Side-chain changes in a minibinder against a DUF503 protein

Target, a DUF503 domain-containing protein from Spartinivicinus: MVIQLLTLFFHLPGCRSLKEKRSRLGGLKDKFGRVTNVAITESDFHDLHQQAEWSVIIMAKDQSTVDRIIAQLELTIDQLDVLLIKITRERL

Starting minibinder, 86 residues: MEEDLSLKKLVITKSEKRLQVRAIFENDENGTTVYFIIISSDEGGRFRISLSRADGREVFDKEITPEQFDFMVDAIVELAKRKAEQ

In silico complex, binder last:
Amino acid sequence: MVIQLLTLFFHLPGCRSLKEKRSRLGGLKDKFGRVTNVAITESDFHDLHQQAEWSVIIMAKDQSTVDRIIAQLELTIDQLDVLLIKITRERL
Amino acid sequence: MEEDLSLKKLVITKSEKRLQVRAIFENDENGTTVYFIIISSDEGGRFRISLSRADGREVFDKEITPEQFDFMVDAIVELAKRKAEQ
Repeated sequence: MVIQLLTLFFHLPGCRSLKEKRSRLGGLKDKFGRVTNVAITESDFHDLHQQAEWSVIIMAKDQSTVDRIIAQLELTIDQLDVLLIKITRERL
Repeated sequence: MEEDLSLKKLVITKSEKRLQVRAIFENDENGTTVYFIIISSDEGGRFRISLSRADGREVFDKEITPEQFDFMVDAIVELAKRKAEQ
């Protein structure tokens, strides 16, 4: 069993409200929020319009499965009106 | 550059209608606690996962589905068994 913690750091250029921020980032929650082996939520900068931090816990049989989920996250993020400026990974 | 963390302690608390699994992760080099993961159910049938840093900062706390709860509890227990088998 592999458990990884990801931290995703976003910049949202031109975002002017928390409602707009949720709209830009909502696709992540929609796509991953009920996936059995994934826990994902906003973890910092809740009151900032143009910055976001999200945290993801992935639990899987092996690293290959974790890597596939990370690739799916990155593909989803590429379609959102946000800039992913940093990913950190920690194996628990 | 990142230091390795290890699951060092698993505490399971069970009462009539509640289950809590607490996993404690430590830095392998110096043995200091770094993270807590807590997976819990309450008597209302709700399930939660939280992650906290040892310095007191809560990273997140969210409600999860029953399917997520079952899988994640099993995953933590399996990890603890693997560490014990050294």

The site spans the target's β-strands, its Gly33–Asn37 loop and both ends of the chain shown. The binder meets it with several strands and a helix. All structures and binding outcomes here are computational estimates, and none has been measured. Each step changes the parent sequence, meaning the best design up to that point.

Step 1. The variant with Phe71→Glu, Met72→Leu, Ala75→Ile and Ile76→Val is predicted to bind far less tightly than the parent sequence and is dropped. All four original helix residues pack against target Met59. The variant cannot be placed reliably, plausibly because this hydrophobic face is both reshaped and given a charge.

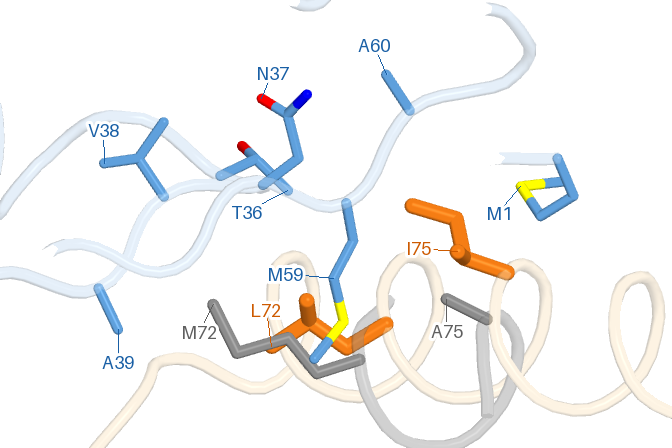
Met72→Leu and Ala75→Ile with target Met1, Asn37 and Met59, showing old side chains in gray, new ones in orange and target residues in blue. In every panel, a dashed line is a polar contact in that particular model; the text counts only contacts that most of the models share.

Step 2. The binder is altered by Lys62→Phe and Phe71→Thr. Its predicted grip is about the same, so the parent sequence stays. Phe62 extends the lysine's contact with target Ile40 to Ala39 and Thr41, while the smaller Thr71 keeps target Thr36 and Asn37 but loses Met59. Gain and loss may cancel.

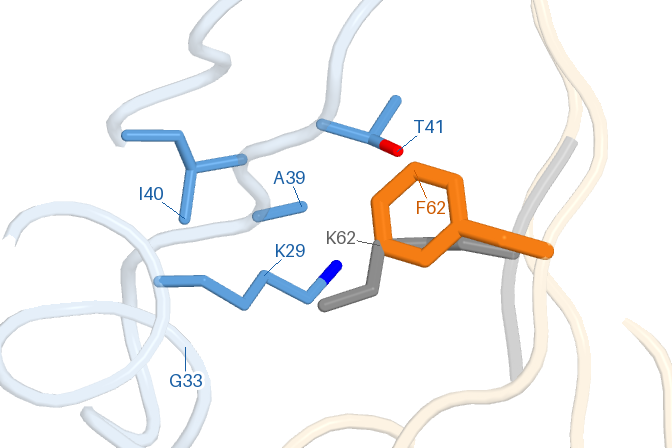
Lys62→Phe with target Ala39, Ile40 and Thr41.

Step 3. The Arg57→Asn, Phe60→Lys variant is compared with the parent sequence. Its computed binding is far worse, and it is discarded. Arg57's salt bridge to target Asp44 disappears, as does Phe60's packing against target Ala39, Thr41, Ser55 and Ile57, and the binder sits differently. Burying lysine on that uncharged patch is probably costly.

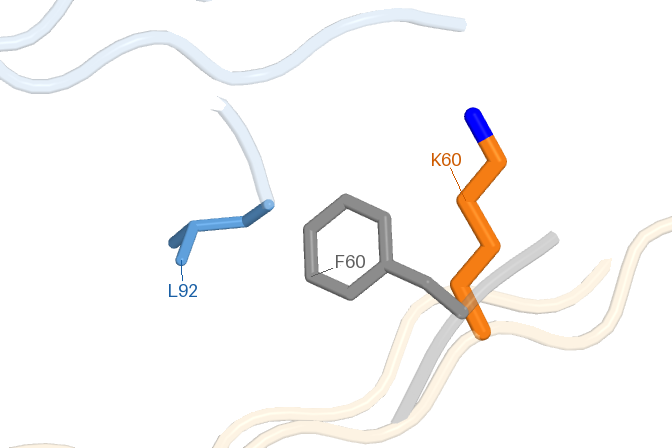
Phe60→Lys with target Leu92, the parent binder overlaid on the variant's pose.

Step 4. The sequence containing Phe60→Thr, Gln68→Asn, Phe71→Tyr and Leu79→Phe is expected to bind much more loosely and is not kept. In the parent, Gln68 hydrogen-bonds to the backbone of target Gly33, Val35 and Val38. Asparagine may fall short, and Thr60 offers less nonpolar surface, but no dependable model of the complex confirms either explanation.

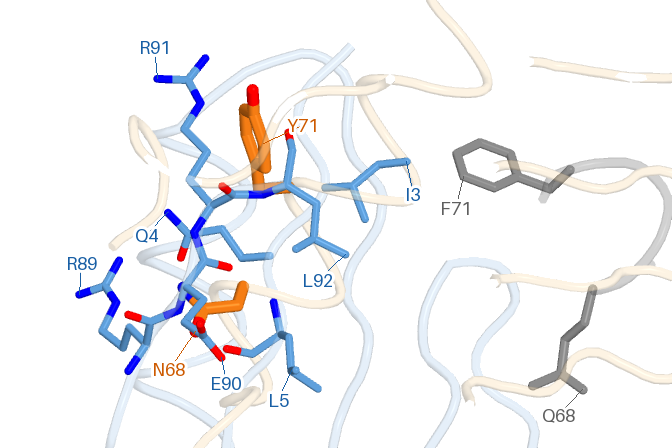
Gln68→Asn and Phe71→Tyr, overlaid on the parent pose, with target Ile3, Leu5, Glu90 and Leu92.

Step 5. Taken together, Glu3→Thr, Val34→Leu, Val59→Leu and Phe60→Ile are predicted to tighten binding, and all enter the parent sequence. Thr3 rests against target Glu90, where glutamate may have been repelled. Leu59 firms up a marginal contact with target Ser43, and Ile60 trades target Ala39 for Val56 while keeping Thr41, Ser55 and Ile57. Position 34 makes no lasting contact before or after.

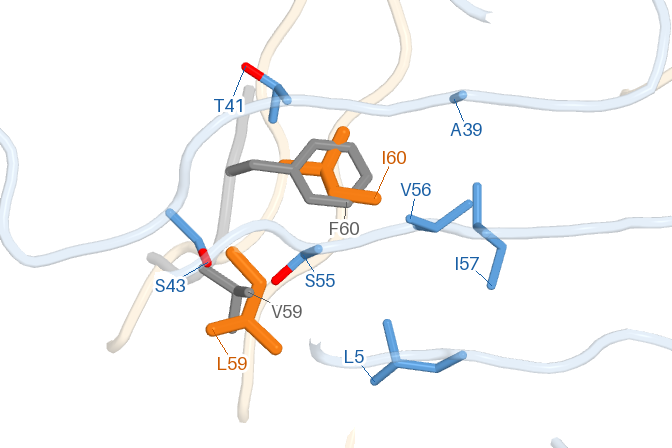
Phe60→Ile and Val59→Leu with target Thr41, Ser43, Ser55 and Ile57.

Step 6. The binder receives Leu5→Val, Ile60→Tyr, Phe71→Leu and Arg82→Asp. Its modelled grip loosens greatly, and the parent sequence stands. No trustworthy placement emerges. Tyrosine may bury its hydroxyl unfavorably near target Thr41 and Ile57, while the smaller Val5 and Leu71 may give up packing against target Leu92 and Met59, respectively.

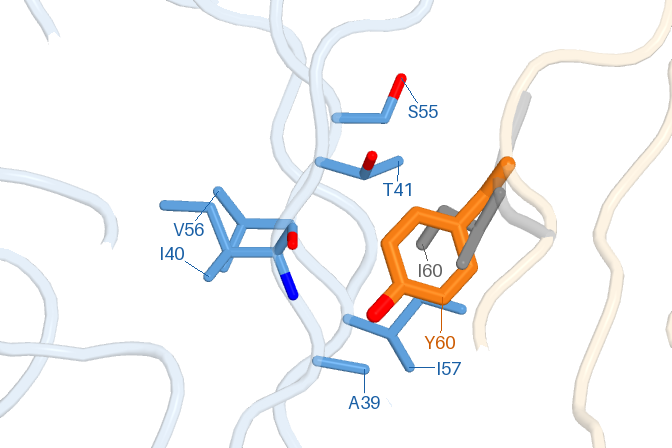
Ile60→Tyr with target Thr41, Ser55, Val56 and Ile57.

Step 7. Set against the parent sequence, the Glu2→His, Lys62→Glu variant has roughly equivalent computed binding and is not adopted. Lys62's hydrogen bonds to the backbone of target Gly33 and Ile40 give way to a salt bridge with target Lys29 and a hydrogen bond to Thr41, apparently an even trade. Position 2 forms no stable contact in either design.

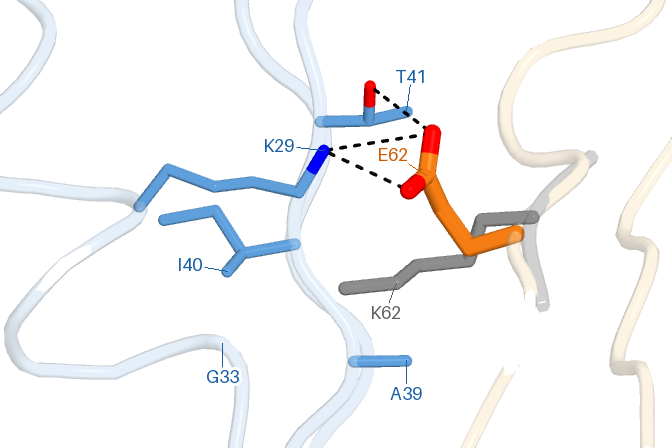
Lys62→Glu with target Lys29, Gly33, Ile40 and Thr41.

Step 8. The sequence containing Phe71→Leu and Met72→Leu is expected to bind far more loosely and is set aside. The original pair covers target Thr36 through Ala39 and Met59, whereas the variant's position is uncertain. Leucine is also hydrophobic, so the loss suggests that shape and reach matter here.

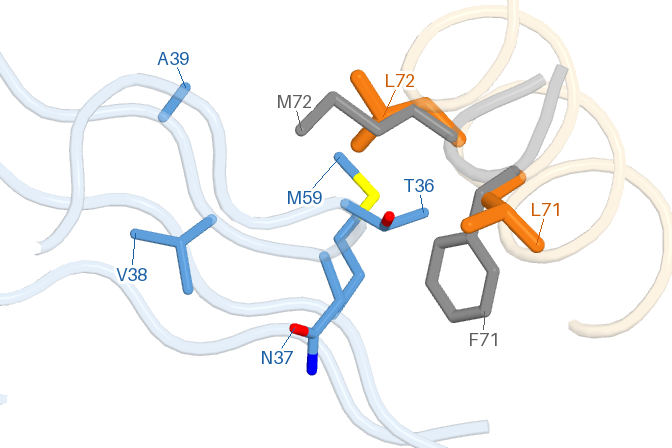
Met72→Leu and Phe71→Leu, overlaid on the parent pose, with target Asn37, Ala39 and Met59.

Step 9. The Leu5→Tyr, Arg82→Glu variant is predicted to bind more tightly and becomes the parent sequence. Where leucine touches only target Leu92, Tyr5 lies along Glu90, Arg91 and Leu92, hydrogen-bonding to Glu90 and pairing backbones with Arg91. Glu82 turns a glancing contact with target Met1 into packing and a hydrogen bond to its backbone. Both ends of the target chain appear better secured.

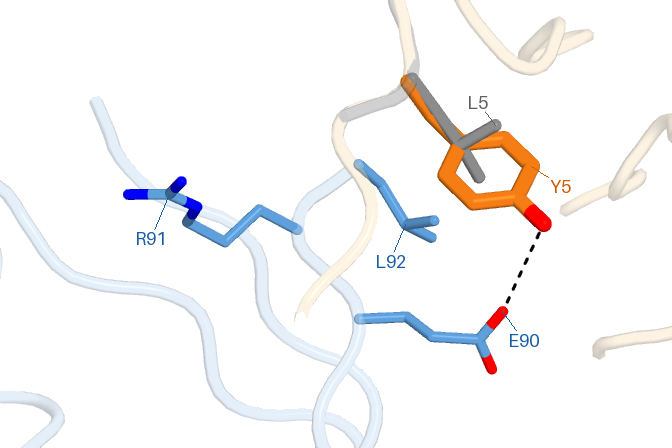
Leu5→Tyr with target Glu90, Arg91 and Leu92.

Step 10. The binder is altered by Glu58→Arg and Leu59→Ile. Its predicted grip is essentially unchanged, and neither change is kept. Position 58 loses a faint contact with target Ser43, and Ile59 only grazes that serine and its neighbors, while binder Leu51 gains target Ile57. Close packing at target Ser43 may be worth little.

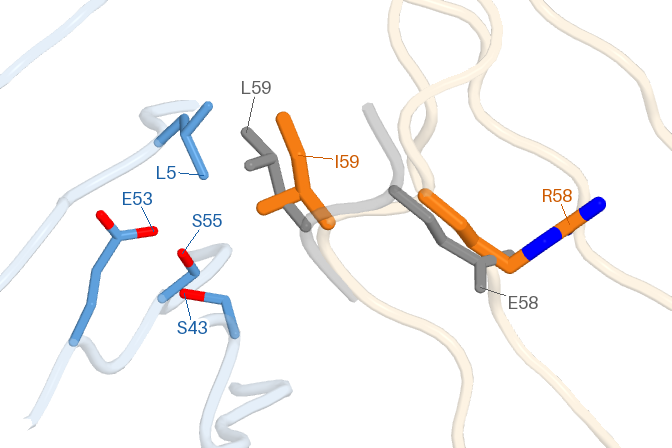
Leu59→Ile and Glu58→Arg with target Ser43, Glu53 and Ser55.

Step 11. The variant with Phe25→Leu, Tyr35→Trp, Leu59→Tyr and Phe71→Leu has worse computed binding than the parent sequence, which stays. Leu25 still touches target Leu92, and Tyr59 shifts to target Leu5 and Ser55. However, Trp35 loses the hydrogen bond and packing with target Glu90, Leu71 loses target Met59, and binder Tyr5 no longer pairs with target Arg91. These losses seem to outweigh the new contacts.

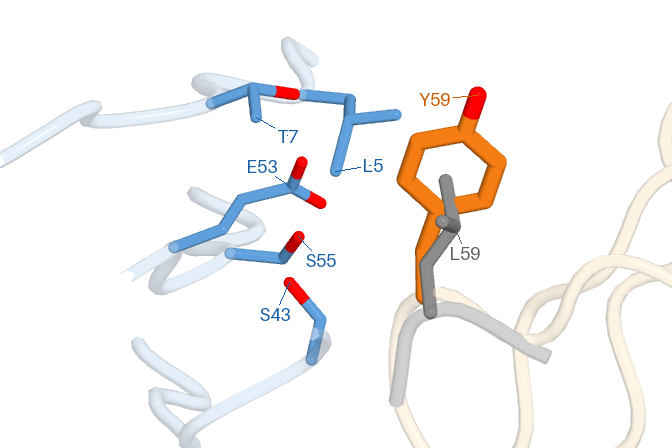
Leu59→Tyr with target Leu5, Ser43 and Ser55.

Step 12. The sequence containing Arg57→His, Ile60→Tyr, Gln68→Leu and Met72→Trp is expected to bind much more loosely and is dropped. Its placement is unreliable, but chemistry suggests causes. Histidine is a poor substitute in salt bridges to target Asp44 and Glu53, leucine's side chain cannot hydrogen-bond to the target loop, and the rings at 60 and 72 may crowd the interface.

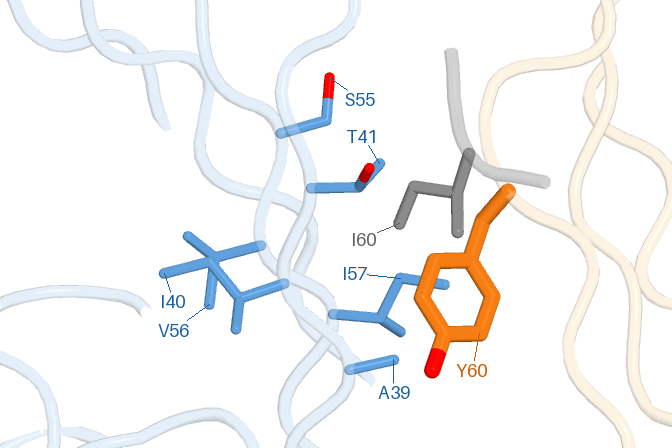
Ile60→Tyr with target Ala39, Thr41, Ser55 and Ile57.

Step 13. Taken together, Glu2→Tyr, Ile49→Leu, Ile60→Val and Met72→Leu are predicted to weaken binding sharply, so the parent sequence remains. Tyr2 forfeits a salt bridge to target Arg89, and position 49 stays peripheral. Val60 loses target Ser55 and Val56, and Leu72 retains only target Met59. The shorter side chains probably leave the center underpacked, and binder Gln68 also loses part of its hold on the loop.

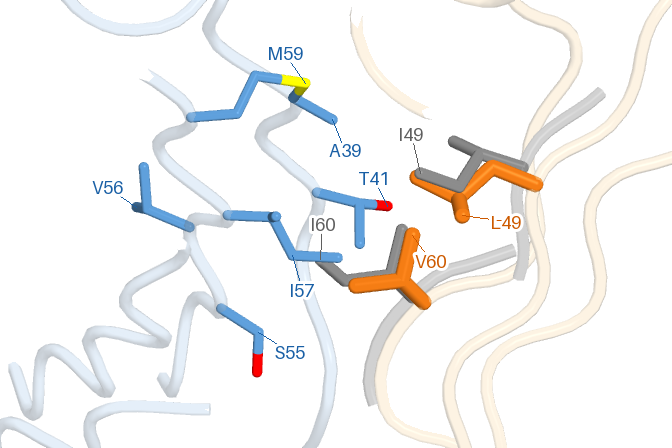
Ile60→Val and Ile49→Leu with target Ala39, Thr41, Ser55 and Ile57.

Step 14. The binder receives Tyr35→Phe and Glu82→Thr. Its modelled grip is greatly loosened, and the pair is rejected. Phe35 preserves the ring's packing but lacks the hydroxyl that bonds to target Glu90. Thr82 loses target Met1, as does binder Leu79. Either lost hydrogen bond could matter, and this step does not separate them.

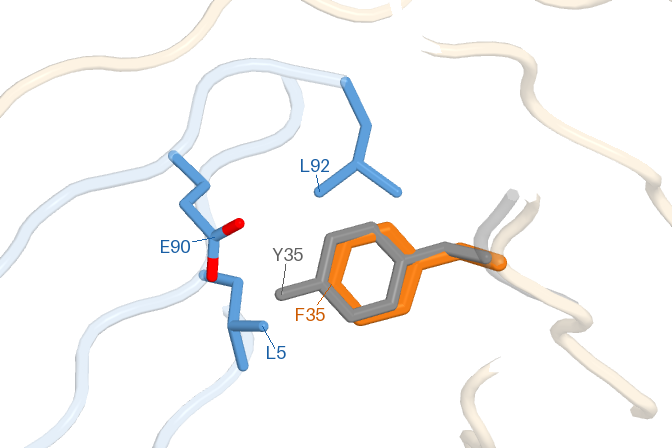
Tyr35→Phe with target Leu5, Glu90 and Leu92.

Step 15. The Glu2→Leu, Asp4→Glu variant is compared with the parent sequence. Its computed binding is better, and both changes carry forward. Leu2 gives up the salt bridge to target Arg89 but packs along Arg89, Glu90 and Arg91, and the longer Glu4 settles against target Arg91. Broader coverage of this strand appears to repay the lost charge pair.

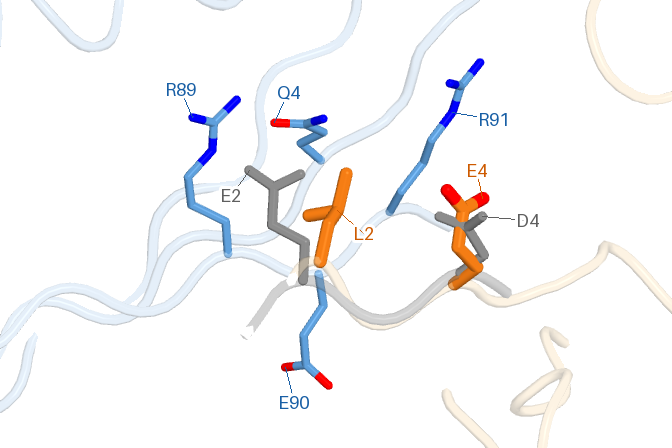
Glu2→Leu and Asp4→Glu with target Arg89, Glu90 and Arg91.

Step 16. The sequence containing Leu2→Asp, Leu51→Phe, Arg57→Ser and Gln68→His is expected to bind far more loosely and is discarded. Asp2 and Ser57 disengage, and binder Thr3 and Tyr5 lose their backbone pairing with target Arg91. His68 bonds to the backbone of target Val35 and Thr36 but misses Gly33 and Val38. Phe51's added contact with target Leu92 apparently cannot compensate.

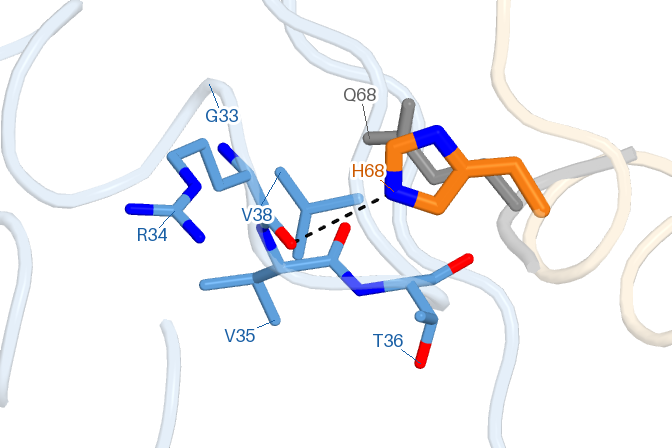
Gln68→His with target Gly33, Val35, Thr36 and Val38.

Step 17. The Glu26→Thr, Leu79→Tyr variant is predicted to bind less tightly than the parent sequence and is not kept. Position 26 stays out of contact. Tyr79 keeps target Met1 and adds Ile3 and Leu92, bonding to the latter's backbone. Those gains do not explain the decline, which may instead reflect packing lost between binder residues 2, 4 and 5 and target Glu90 and Arg91.

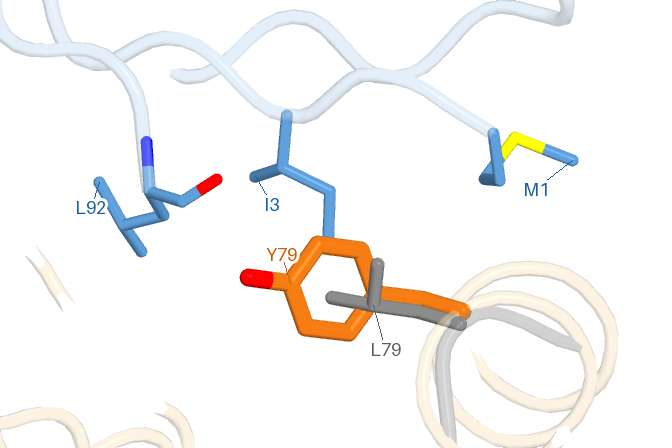
Leu79→Tyr with target Met1, Ile3 and Leu92.

Step 18. The binder is altered by Thr3→Ile, Tyr5→Phe, Phe71→Tyr and Ile76→Leu. Its predicted grip stays about level, and the parent sequence is retained. Ile3 and Phe5 keep their backbone pairing with target Arg91. Phe5 loses the hydrogen bond to target Glu90 and Leu76 leaves target Met59, perhaps offset by Ile3 touching that glutamate and Tyr71 bonding to that methionine's backbone.

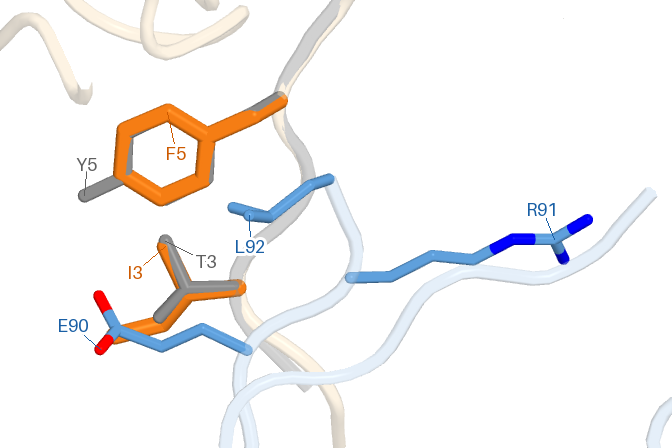
Tyr5→Phe and Thr3→Ile with target Glu90, Arg91 and Leu92.

The best design is that of step 15, carrying Glu2→Leu, Glu3→Thr, Asp4→Glu, Leu5→Tyr, Val34→Leu, Val59→Leu, Phe60→Ile and Arg82→Glu. Its predicted binding is far better than that of the starting design, and its interface is modelled with confidence.

Final sequence: MLTEYSLKKLVITKSEKRLQVRAIFENDENGTTLYFIIISSDEGGRFRISLSRADGRELIDKEITPEQFDFMVDAIVELAKEKAEQ

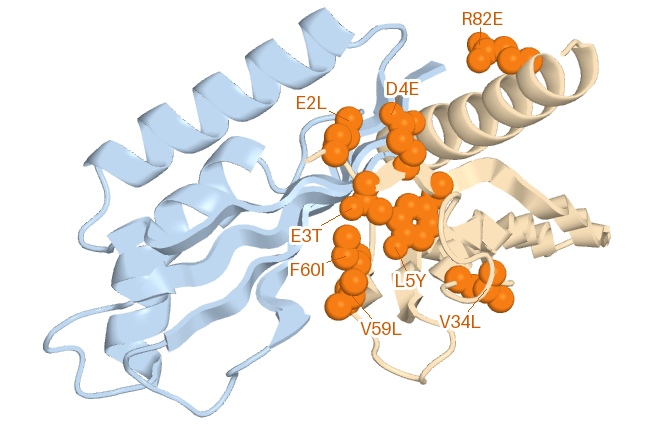
The final complex, with the target pale blue, the binder pale orange and side chains that differ from the start as orange spheres.

The predictions favor a binder that fits the target's sheet closely and holds its edges, although changes always come in groups and individual roles are therefore inferred. At the center, they favor isoleucine at binder position 60 against target Thr41, Ser55 and Ile57, and the long, flexible Met72 against target Asn37–Ala39 and Met59. On either side, they favor Gln68 bonding to the target's loop backbone and Arg57 pairing with target Asp44 and Glu53. Every variant that replaces binder Arg57, Gln68 or Met72 is computed to bind far worse.

At the target's C-terminal end, the predictions favor backbone pairing with Arg91 through binder positions 3 and 5, supported by a nonpolar Leu2, the reach of Glu4, an aromatic ring at 5 and the hydroxyl of Tyr35. At its N-terminal end, they favor binder Glu82 bonding to target Met1. Binder position 62 tolerates varied chemistry, and 71 can accept threonine or tyrosine in some combinations. Changes to avoid, on the same computed evidence, include lysine, threonine, valine or tyrosine at 60, leucine at 71 or 72, aromatic rings at 79 and shorter side chains at 82.